# Tuning a minibinder against a DUF4375 protein

The target is a DUF4375 domain-containing protein from Micromonosporaceae, or possibly one domain of it, and the starting design is a 77-residue helical minibinder.

Target sequence: MYEPDKSRTLEEIEDDYWGEPPTDATRLISTAYALHKQPIGALGVEGLRLLISQQIGLEALVPVALDQIERDPLAEGDFYPGDLLDALMRRVPESHWQAHEDQRARVRTVAESLDPEETFDLLYARATEFLSR

Starting design: PIDEEEELEEFDFSEEEIIYVRAQLIDAQERIFAYYRKGNPSEAEAYLQDIIDEFAAKNSDESLREYAERRLRRFIQ

A model of the two together, with the target as the first chain:
């Protein structure tokens, strides 16, 4: 399947240039602008989680996030262990999975790998729901 | 040397309680960001108070509500 060039930014890949944030931009907005201009391979777990949570750049970012959760299913951004995996399961729309069934299978495999004794109840319940679809 | 670690000790909550609140913070972040994507960031700030009131209704513990409100306000600073 297609693998995006990780040296490119979202604005380059999507041909969607946001310019500079407003001078009165909030911390949340300023962060999103900065992440949009970073090479996608340089985004950290929180950067990926934030953008995927907002459904920004999913075509390019879902493969990058999959690489991360396959190495560490409990990869943690700023909120809780597994919050990146949780964002993939909660926020990526069904239309994306239908267009990328290989990626859906990869997420399902990670969700199946979760150990109920080492996984917080919230995340385990989210994985159980995802696997039931 | 992290303020976030000090915040957690200050509240003295179980991991389950903290994770539940943090998941709600992500939900709130998503809702706030959606207002920005509609092109009216001032609506996001006005909406913040509604989100804070929803948190108060869901969480009876005052310290946990105060923690959540601090985190929510950081999104729009």
């Amino acid at each position: 399947m297609y693998e995006p060039d990780k040296s490119r930014t979202l604005e380059e890949i999507e041909d969607d240039y946001w310019g500079e944030p407003p001078t009165d931009a909030t911390r949340l907005i300023s962060t999103a602008y900065a992440l949009h201009k970073q090479p996608i391979g340089a985004l950290g777990v929180e950067g990926l989680r934030l953008l995927i949570s907002q459904q920004i750049g999913l075509e390019a970012l879902v493969p990058v996030a999959l690489d991360q959760i396959e190495r560490d299913p409990l990869a943690e951004g700023d909120f809780y262990p597994g919050d990146l995996l949780d964002a993939l399961m909660r926020r990526v729309p069904e239309s994306h999975w239908q267009a990328h069934e290989d990626q859906r299978a990869r997420v399902r495999t990670v969700a199946e790998s979760l150990d109920p004794e080492e996984t917080f109840d919230l995340l385990y319940a989210r994985a159980t729901e995802f696997l039931s679809r | 040397p992290i303020d976030e670690e000090e915040e957690l000790e200050e509240f003295d909550f179980s991991e389950e309680e903290i994770i539940y609140v943090r998941a709600q913070l992500i939900d709130a972040q998503e809702r706030i960001f959606a207002y920005y994507r509609k092109g009216n960031p001032s609506e996001a700030e006005a909406y913040l108070q509604d989100i804070i009131d929803e948190f108060a209704a869901k969480n009876s513990d005052e310290s946990l509500r105060e923690y959540a409100e601090r985190r929510l306000r950081r999104f729009i600073q």

The binder's second helix lies across the target. Its I19, A23, L25 and I26 rest on a patch that includes target F79, Y80 and F120, E30 pairs with target R90 and R91, and F33 sits among the side chains around target L28. The binder's tail follows the backbone of target R27 and L28.

All structures and binding effects here come from computation, and none has been measured. Each candidate is built from and compared with the reference, the best design so far. Swaps always refer to binder residues.

## 1. F33M, F75Y

Binder F33 nestles against target L28, I29, A32, Q54 and I56. F75, in the fourth helix, covers target L28 and F79 and forms a backbone hydrogen bond with L28. The pair of swaps is predicted to be strongly deleterious. M33 loses target I29 and I56, and Y75 only grazes its neighbors, so thinner hydrophobic packing is the likely cause.

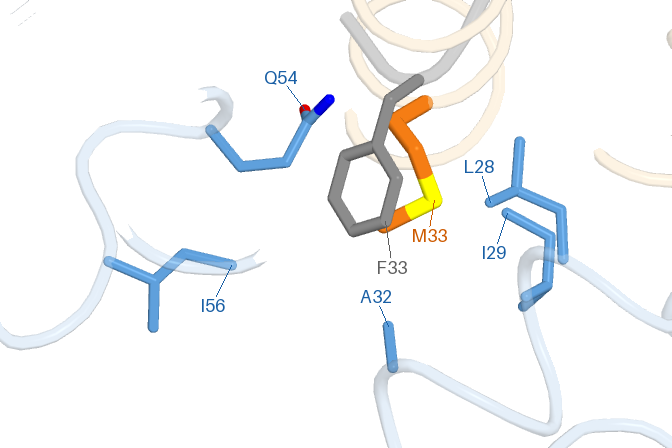
F33M beside target L28, I29 and A32, with the old side chain gray, the new one orange and target residues blue. Dashes in these pictures mark polar contacts in a single prediction; the discussion ignores those that don't recur across predictions.

## 2. E15L, E30L, F33W, R37I

Along the second helix, E15 touches target F120, E30 engages target S53, R90 and R91, F33 fills its hydrophobic site, and R37 hydrogen-bonds to the target's Q54 backbone. This candidate ranks far worse. No reliable binding mode emerges; lost polar partners or a crowded tryptophan could be responsible.

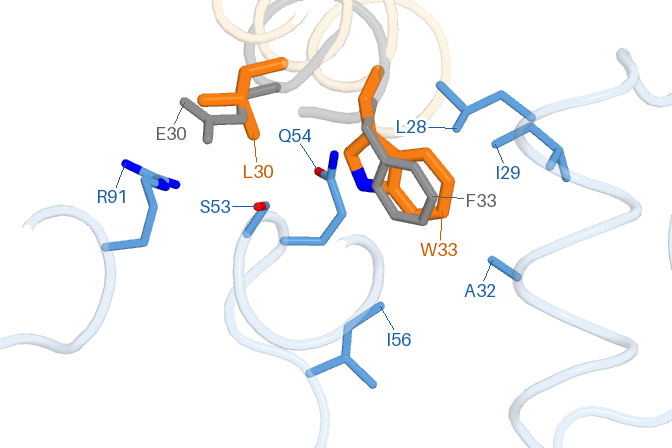
F33W and E30L near target L28, S53, Q54 and R91.

## 3. F75R, Q77P

Both swaps fall in the tail, where F75 and Q77 pair with the backbone of target L28 and R27, respectively. Binding is predicted to be much weaker. The new residues merely brush the target. Proline has no backbone NH to donate, and arginine is probably a poor cover for target L28 and F79.

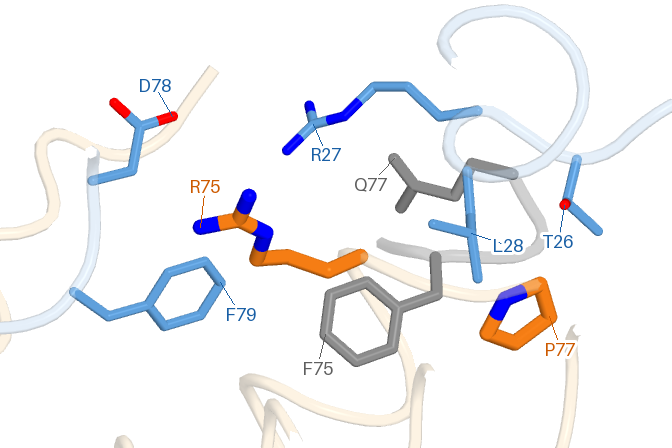
F75R and Q77P by target R27, L28 and F79.

## 4. A23L, D27L, E30D, F33M

A23 touches target Y80, D27 has no steady partner, E30 pairs with target R90 and R91, and F33 lies against target L28 and its neighbors. The set is computed to be very unfavorable. L23 still meets Y80 and D30 keeps the salt bridges, but M33 gives up target I29, A32 and I56, and F75 loses its backbone bond. Removing the ring at 33 is again a suspect.

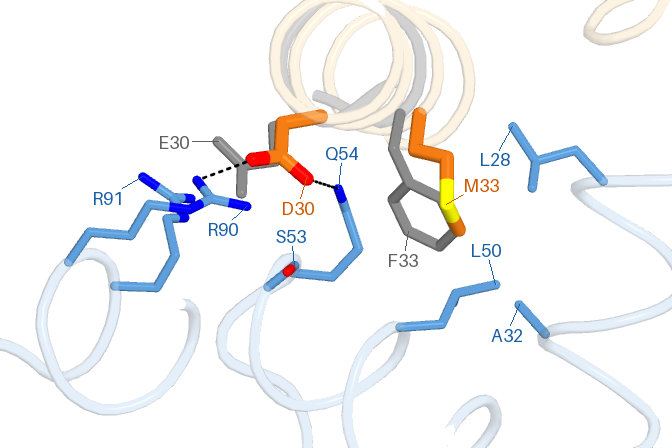
F33M and E30D among target L28, Q54, R90 and R91.

## 5. I19F, R74L

I19 lies against target Y80, F120 and L122, while R74 skims target R27. These swaps are expected to hurt considerably. F19 keeps the old partners and adds target L123, and L74 makes no lasting contact. The contacts do not explain so large a drop.

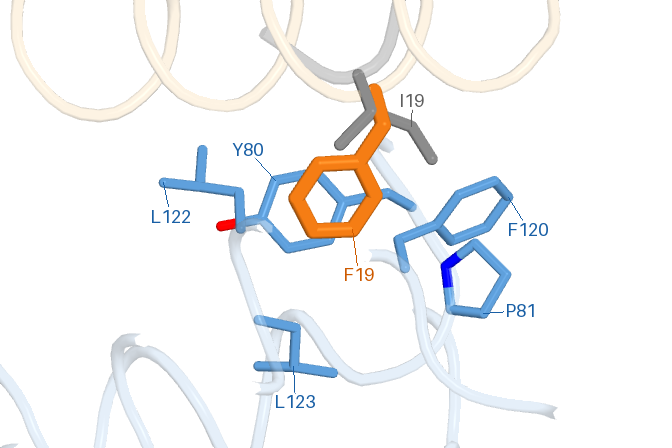
I19F beside target Y80, F120, L122 and L123.

## 6. E4N, Q29M, R37H, Q77I

E4 grazes target D78, and Q29 rests on target L28 and L50. Q29, R37 and Q77 hydrogen-bond to target R49, Q54 and R27, respectively. The candidate ranks worse. Those bonds disappear, which probably outweighs the new contacts of M29 and I2 with target F79.

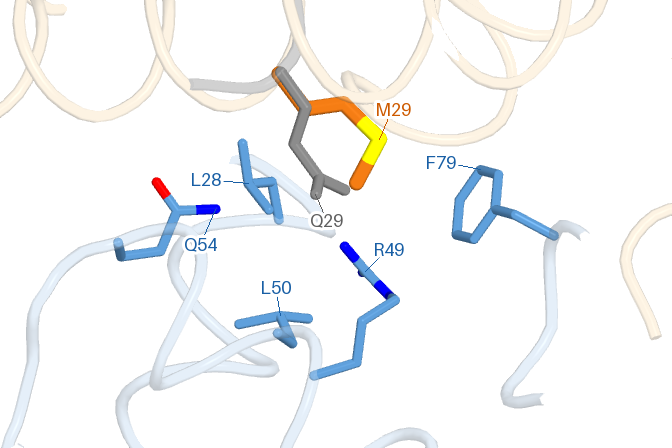
Q29M near target L28, R49 and F79.

## 7. Y36N, R37F, R71W, F75V

Y36 leans on target I29, R37 bonds to the target's Q54 backbone, R71 brushes target D78 and F79, and F75 covers target L28 and F79. The combination is predicted to be severely deleterious. Its placement is uncertain, though shrinking the aromatics at 36 and 75 could plausibly expose the target's hydrophobic surface.

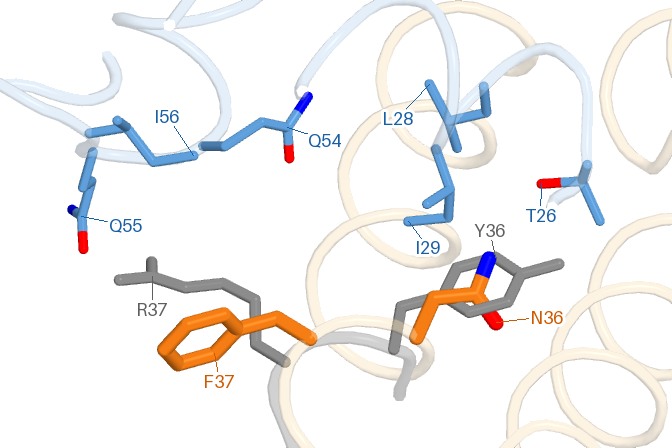
R37F and Y36N near target I29, Q54 and I56, with the variant laid onto the reference pose.

## 8. E15R, Q29E, R74S, Q77N

E15 touches target F120, Q29 hydrogen-bonds to target R49, R74 skims target R27, and Q77 bonds to that same arginine. The net effect is predicted to be neutral, so the starting design remains the reference. R15 still touches F120, and S74 and N77 make backbone bonds to R27. E29 gains a salt bridge with R49 but sits near target E46, so attraction and repulsion may cancel.

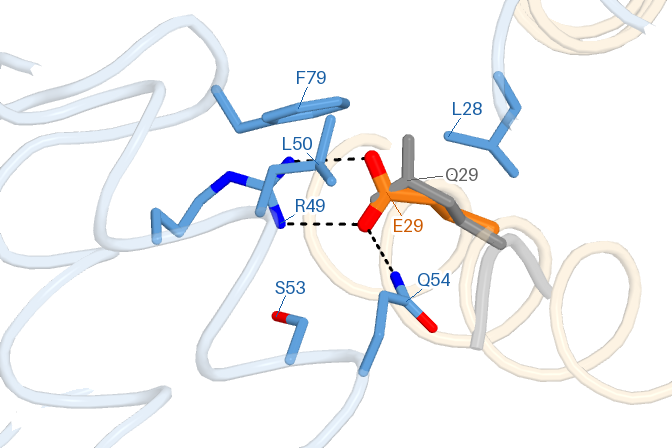
Q29E beside target L28, R49 and Q54.

## 9. Y20F, E30N, F33T, F75W

Y20 grazes target L122, E30 pairs with target R90 and R91, and F33 and F75 both press on target L28. The candidate is predicted to bind far more weakly. N30 hydrogen-bonds to target Q54 but cannot form salt bridges, and neither T33 nor W75 packs against L28. Electrostatics and packing both appear to suffer.

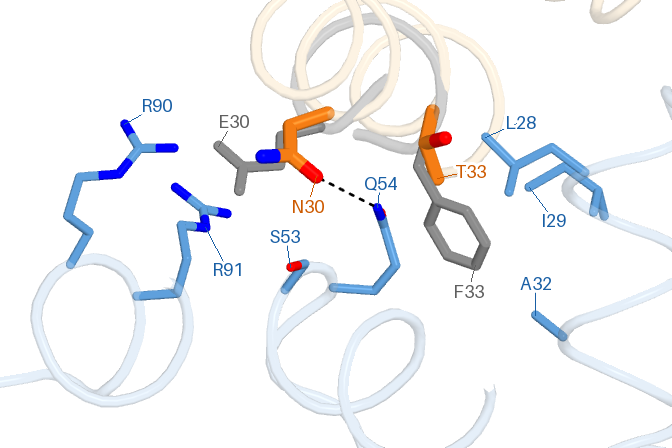
F33T and E30N near target L28, Q54, R90 and R91.

## 10. E30R, F33V

E30 faces target S53, R90 and R91, and F33 spans the site from target L28 to I56. These swaps are computed to be unfavorable. R30 puts a positive charge beside target R91, V33 reaches only target L28 and Q54, and F75 loses its backbone bond. Repulsion and an underfilled site are both plausible causes.

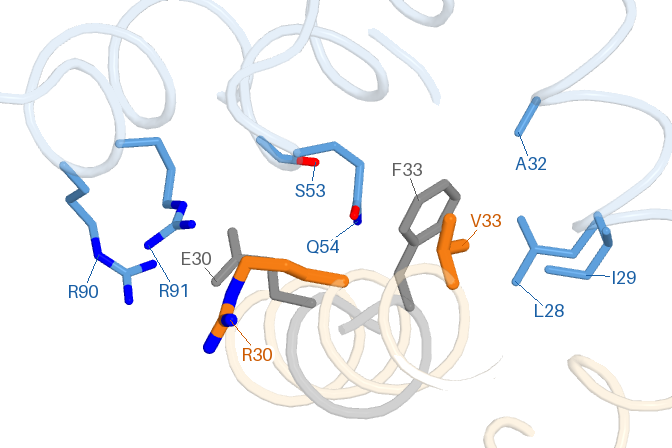
F33V and E30R among target L28, Q54, R90 and R91.

## 11. I19D, E30D, Y35L, L48V

I19 rests on target Y80, F120 and L122, and E30 engages target S53, R90 and R91. Y35 and L48, the latter in the third helix, have no steady target partners. This set is predicted to be beneficial and becomes the reference, with all its swaps carried forward.

D19 still meets Y80 and F120, while D30 keeps S53 and R91 and adds a backbone bond to target Q54. Binder Y20, Q29 and F33 pick up target F120, F79 and L50, respectively, although some contacts go, including F75's backbone bond. The helix may seat better, but no single swap earns the credit: E30D also appears in the poorly ranked candidate 4.

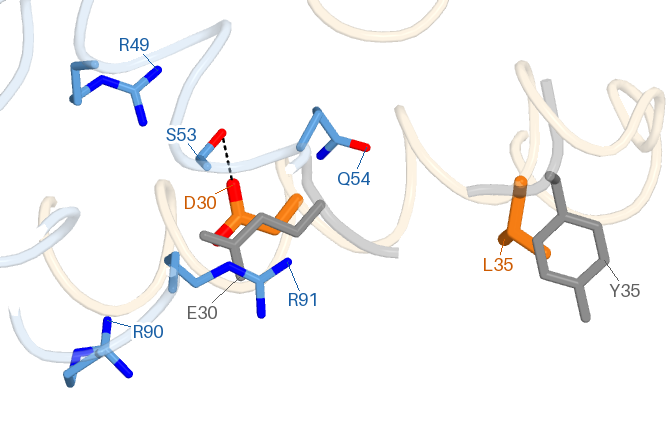
E30D and Y35L, with target S53, Q54, R90 and R91.

## 12. A23R, Q29E

A23 touches target Y80, and Q29 lies on target L28 and F79 while hydrogen-bonding to R49. The candidate is predicted to bind more tightly and takes over as the reference, keeping both swaps.

The pose shifts. R23 rests on target L122, E29 forms a salt bridge with R49 without losing its packing, and I2 engages target D78, while D19 and Y20 leave target F120. Charge pairing may help, but Q29E is also part of the neutral candidate 8, so its value may depend on context.

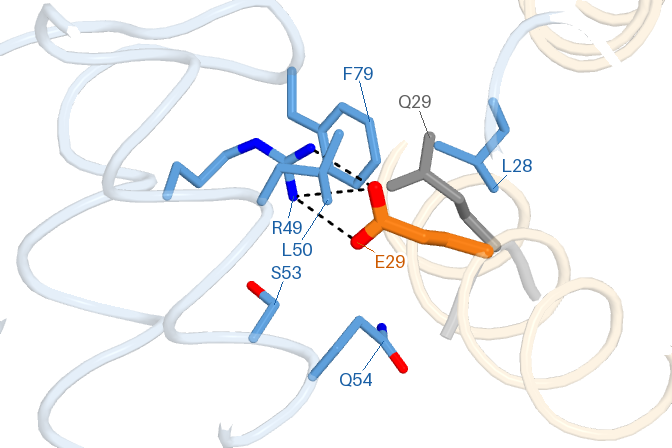
Q29E next to target L28, R49 and F79.

## 13. I2Y, E15S, I26D, I76W

In the shifted pose, I2 holds target D78, E15 bonds to the target's D121 backbone, I26 lies on target F79, Y80 and R90, and I76 meets target T26 and R27. The candidate ranks far worse and has no dependable pose. Placing aspartate against aromatic rings at position 26 may be costly, though the other swaps could contribute.

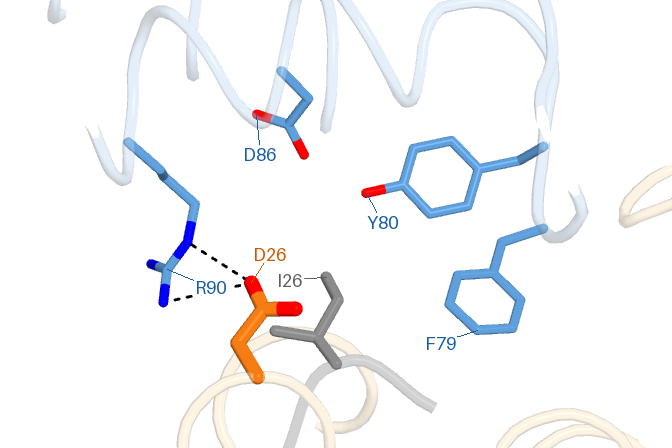
I26D beside target F79, Y80, D86 and R90.

## 14. E15R, R70S

E15 bonds to the backbone of target D121 despite their like charges, and R70 has no steady target contact. A large loss in binding is predicted. The complex cannot be placed with confidence, leaving the cause unclear, especially since candidate 8 tolerates E15R in the earlier pose.

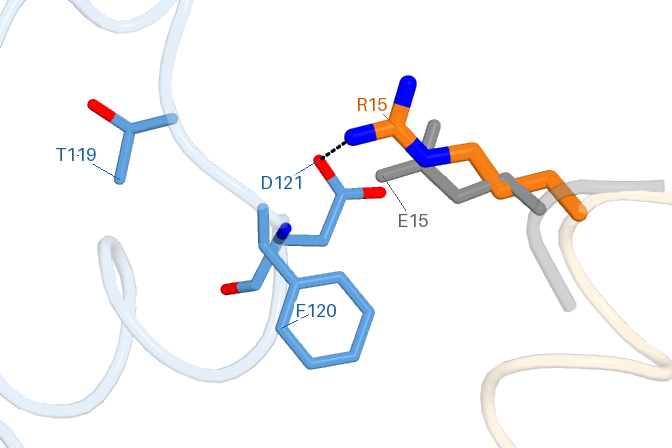
E15R near target T119, F120 and D121.

## 15. I2T, E15R

I2, in the opening loop, leans on target D78 and bonds to it through its backbone, while E15 sits against target D121. The swaps are expected to hurt badly. T2 lets go, R15 only skims target F120 and D121, and binder E4 loses target E76 and Y80. Arginine finds no salt bridge, and the N-terminus seems to come loose.

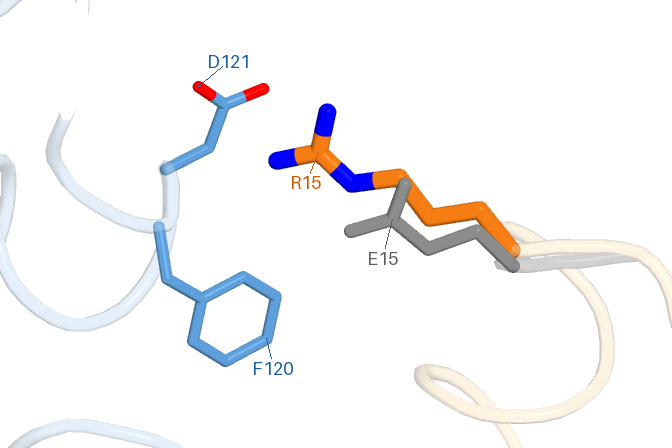
E15R by target F120 and D121, with the old binder laid onto the new pose.

## 16. E4D, R71I

E4, in the first helix, lies on target Y80 and P81 and makes a backbone bond to target E76. R71 hydrogen-bonds to the backbone of target D78 and F79. This pair is computed to be highly unfavorable, and no trustworthy pose results. Isoleucine cannot supply arginine's side-chain hydrogen bonds, and aspartate may be too short to pack.

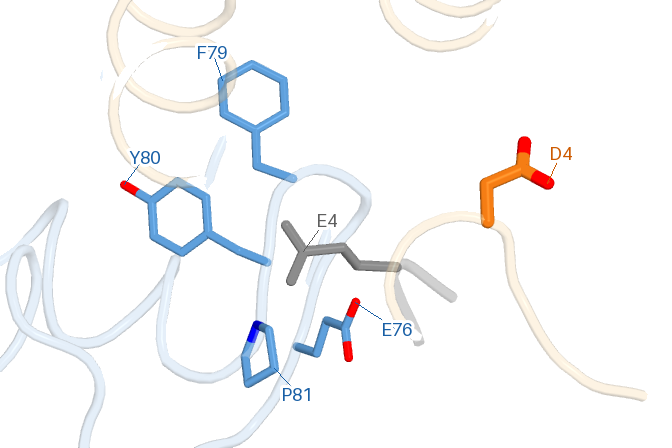
E4D near target E76, Y80 and P81, with the variant laid onto the reference pose.

## 17. F33I, F75M

F33 now contacts target L28, I29, A32, L50 and Q54, and F75 covers target L28 and F79 while pairing with the R27–L28 backbone. Binding is predicted to weaken sharply, and the pose is unresolved. Both replacements are hydrophobic, which suggests that shape matters at one or both sites.

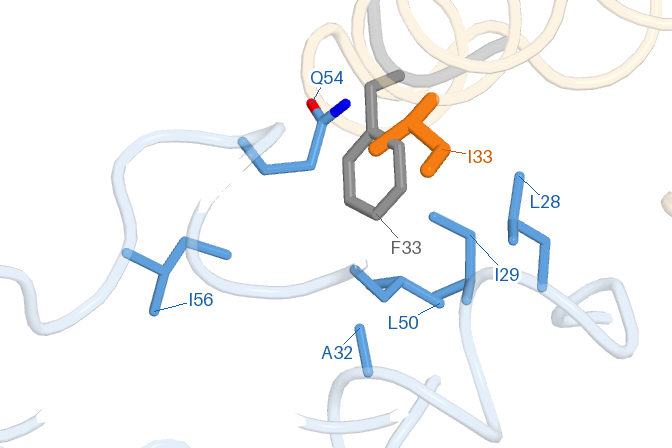
F33I among target L28, I29, A32 and L50.

## 18. I2F, D3N, F33N, F75W

I2 holds target D78, D3 sits near the like-charged target E76, and F33 and F75 flank target L28. The candidate ranks far worse, with no credible pose. Any relief from neutralizing D3 is probably swamped by a polar residue at 33 or the added bulk at 2 and 75.

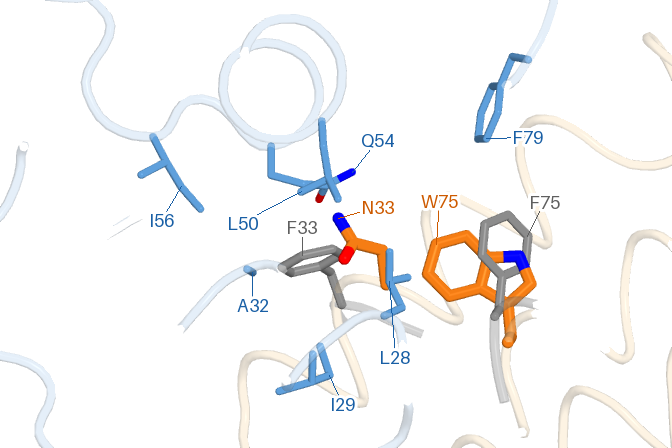
F33N and F75W around target L28, L50 and F79, with the variant laid onto the reference pose.

## The best design

Candidate 12 is the overall best, carrying I19D, A23R, Q29E, E30D, Y35L and L48V. It ranks better than the start, and its interface is predicted with confidence.

Final sequence: PIDEEEELEEFDFSEEEIDYVRRQLIDAEDRIFALYRKGNPSEAEAYVQDIIDEFAAKNSDESLREYAERRLRRFIQ

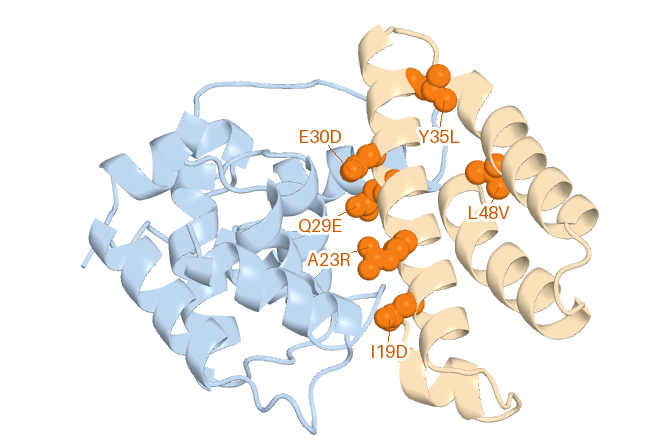
The whole final complex, with the target pale blue, the binder pale orange and side chains that differ from the start as orange spheres.

## What this target wants

The predictions favor phenylalanine at binder positions 33 and 75, around target L28. Every candidate replacing either ranks worse, although neither is ever changed alone. L25 and I26 add hydrophobic cover over target F79, and Y36 lies against target P22, I29 and Y33.

Acidic side chains appear to suit positions 29 and 30, near the target's arginines. In the final pose, E29 pairs with target R49, while D30 hydrogen-bonds to target Q54. At the edges, the favored design keeps R37 and R71 bonding to the target backbone, the tail paired with target R27 and L28, I2 and E4 on the target's E76–P81 loop, and E15, D19 and R23 beside target D121 and L122.

The predictions argue against smaller, larger or polar substitutes for the phenylalanines, a positive charge at 30, aspartate at 26, proline in the tail and, in the final pose, arginine at 15. All of these come from combined swaps, so each is an inference, and extra hydrophobic contact alone does not guarantee a better predicted binder.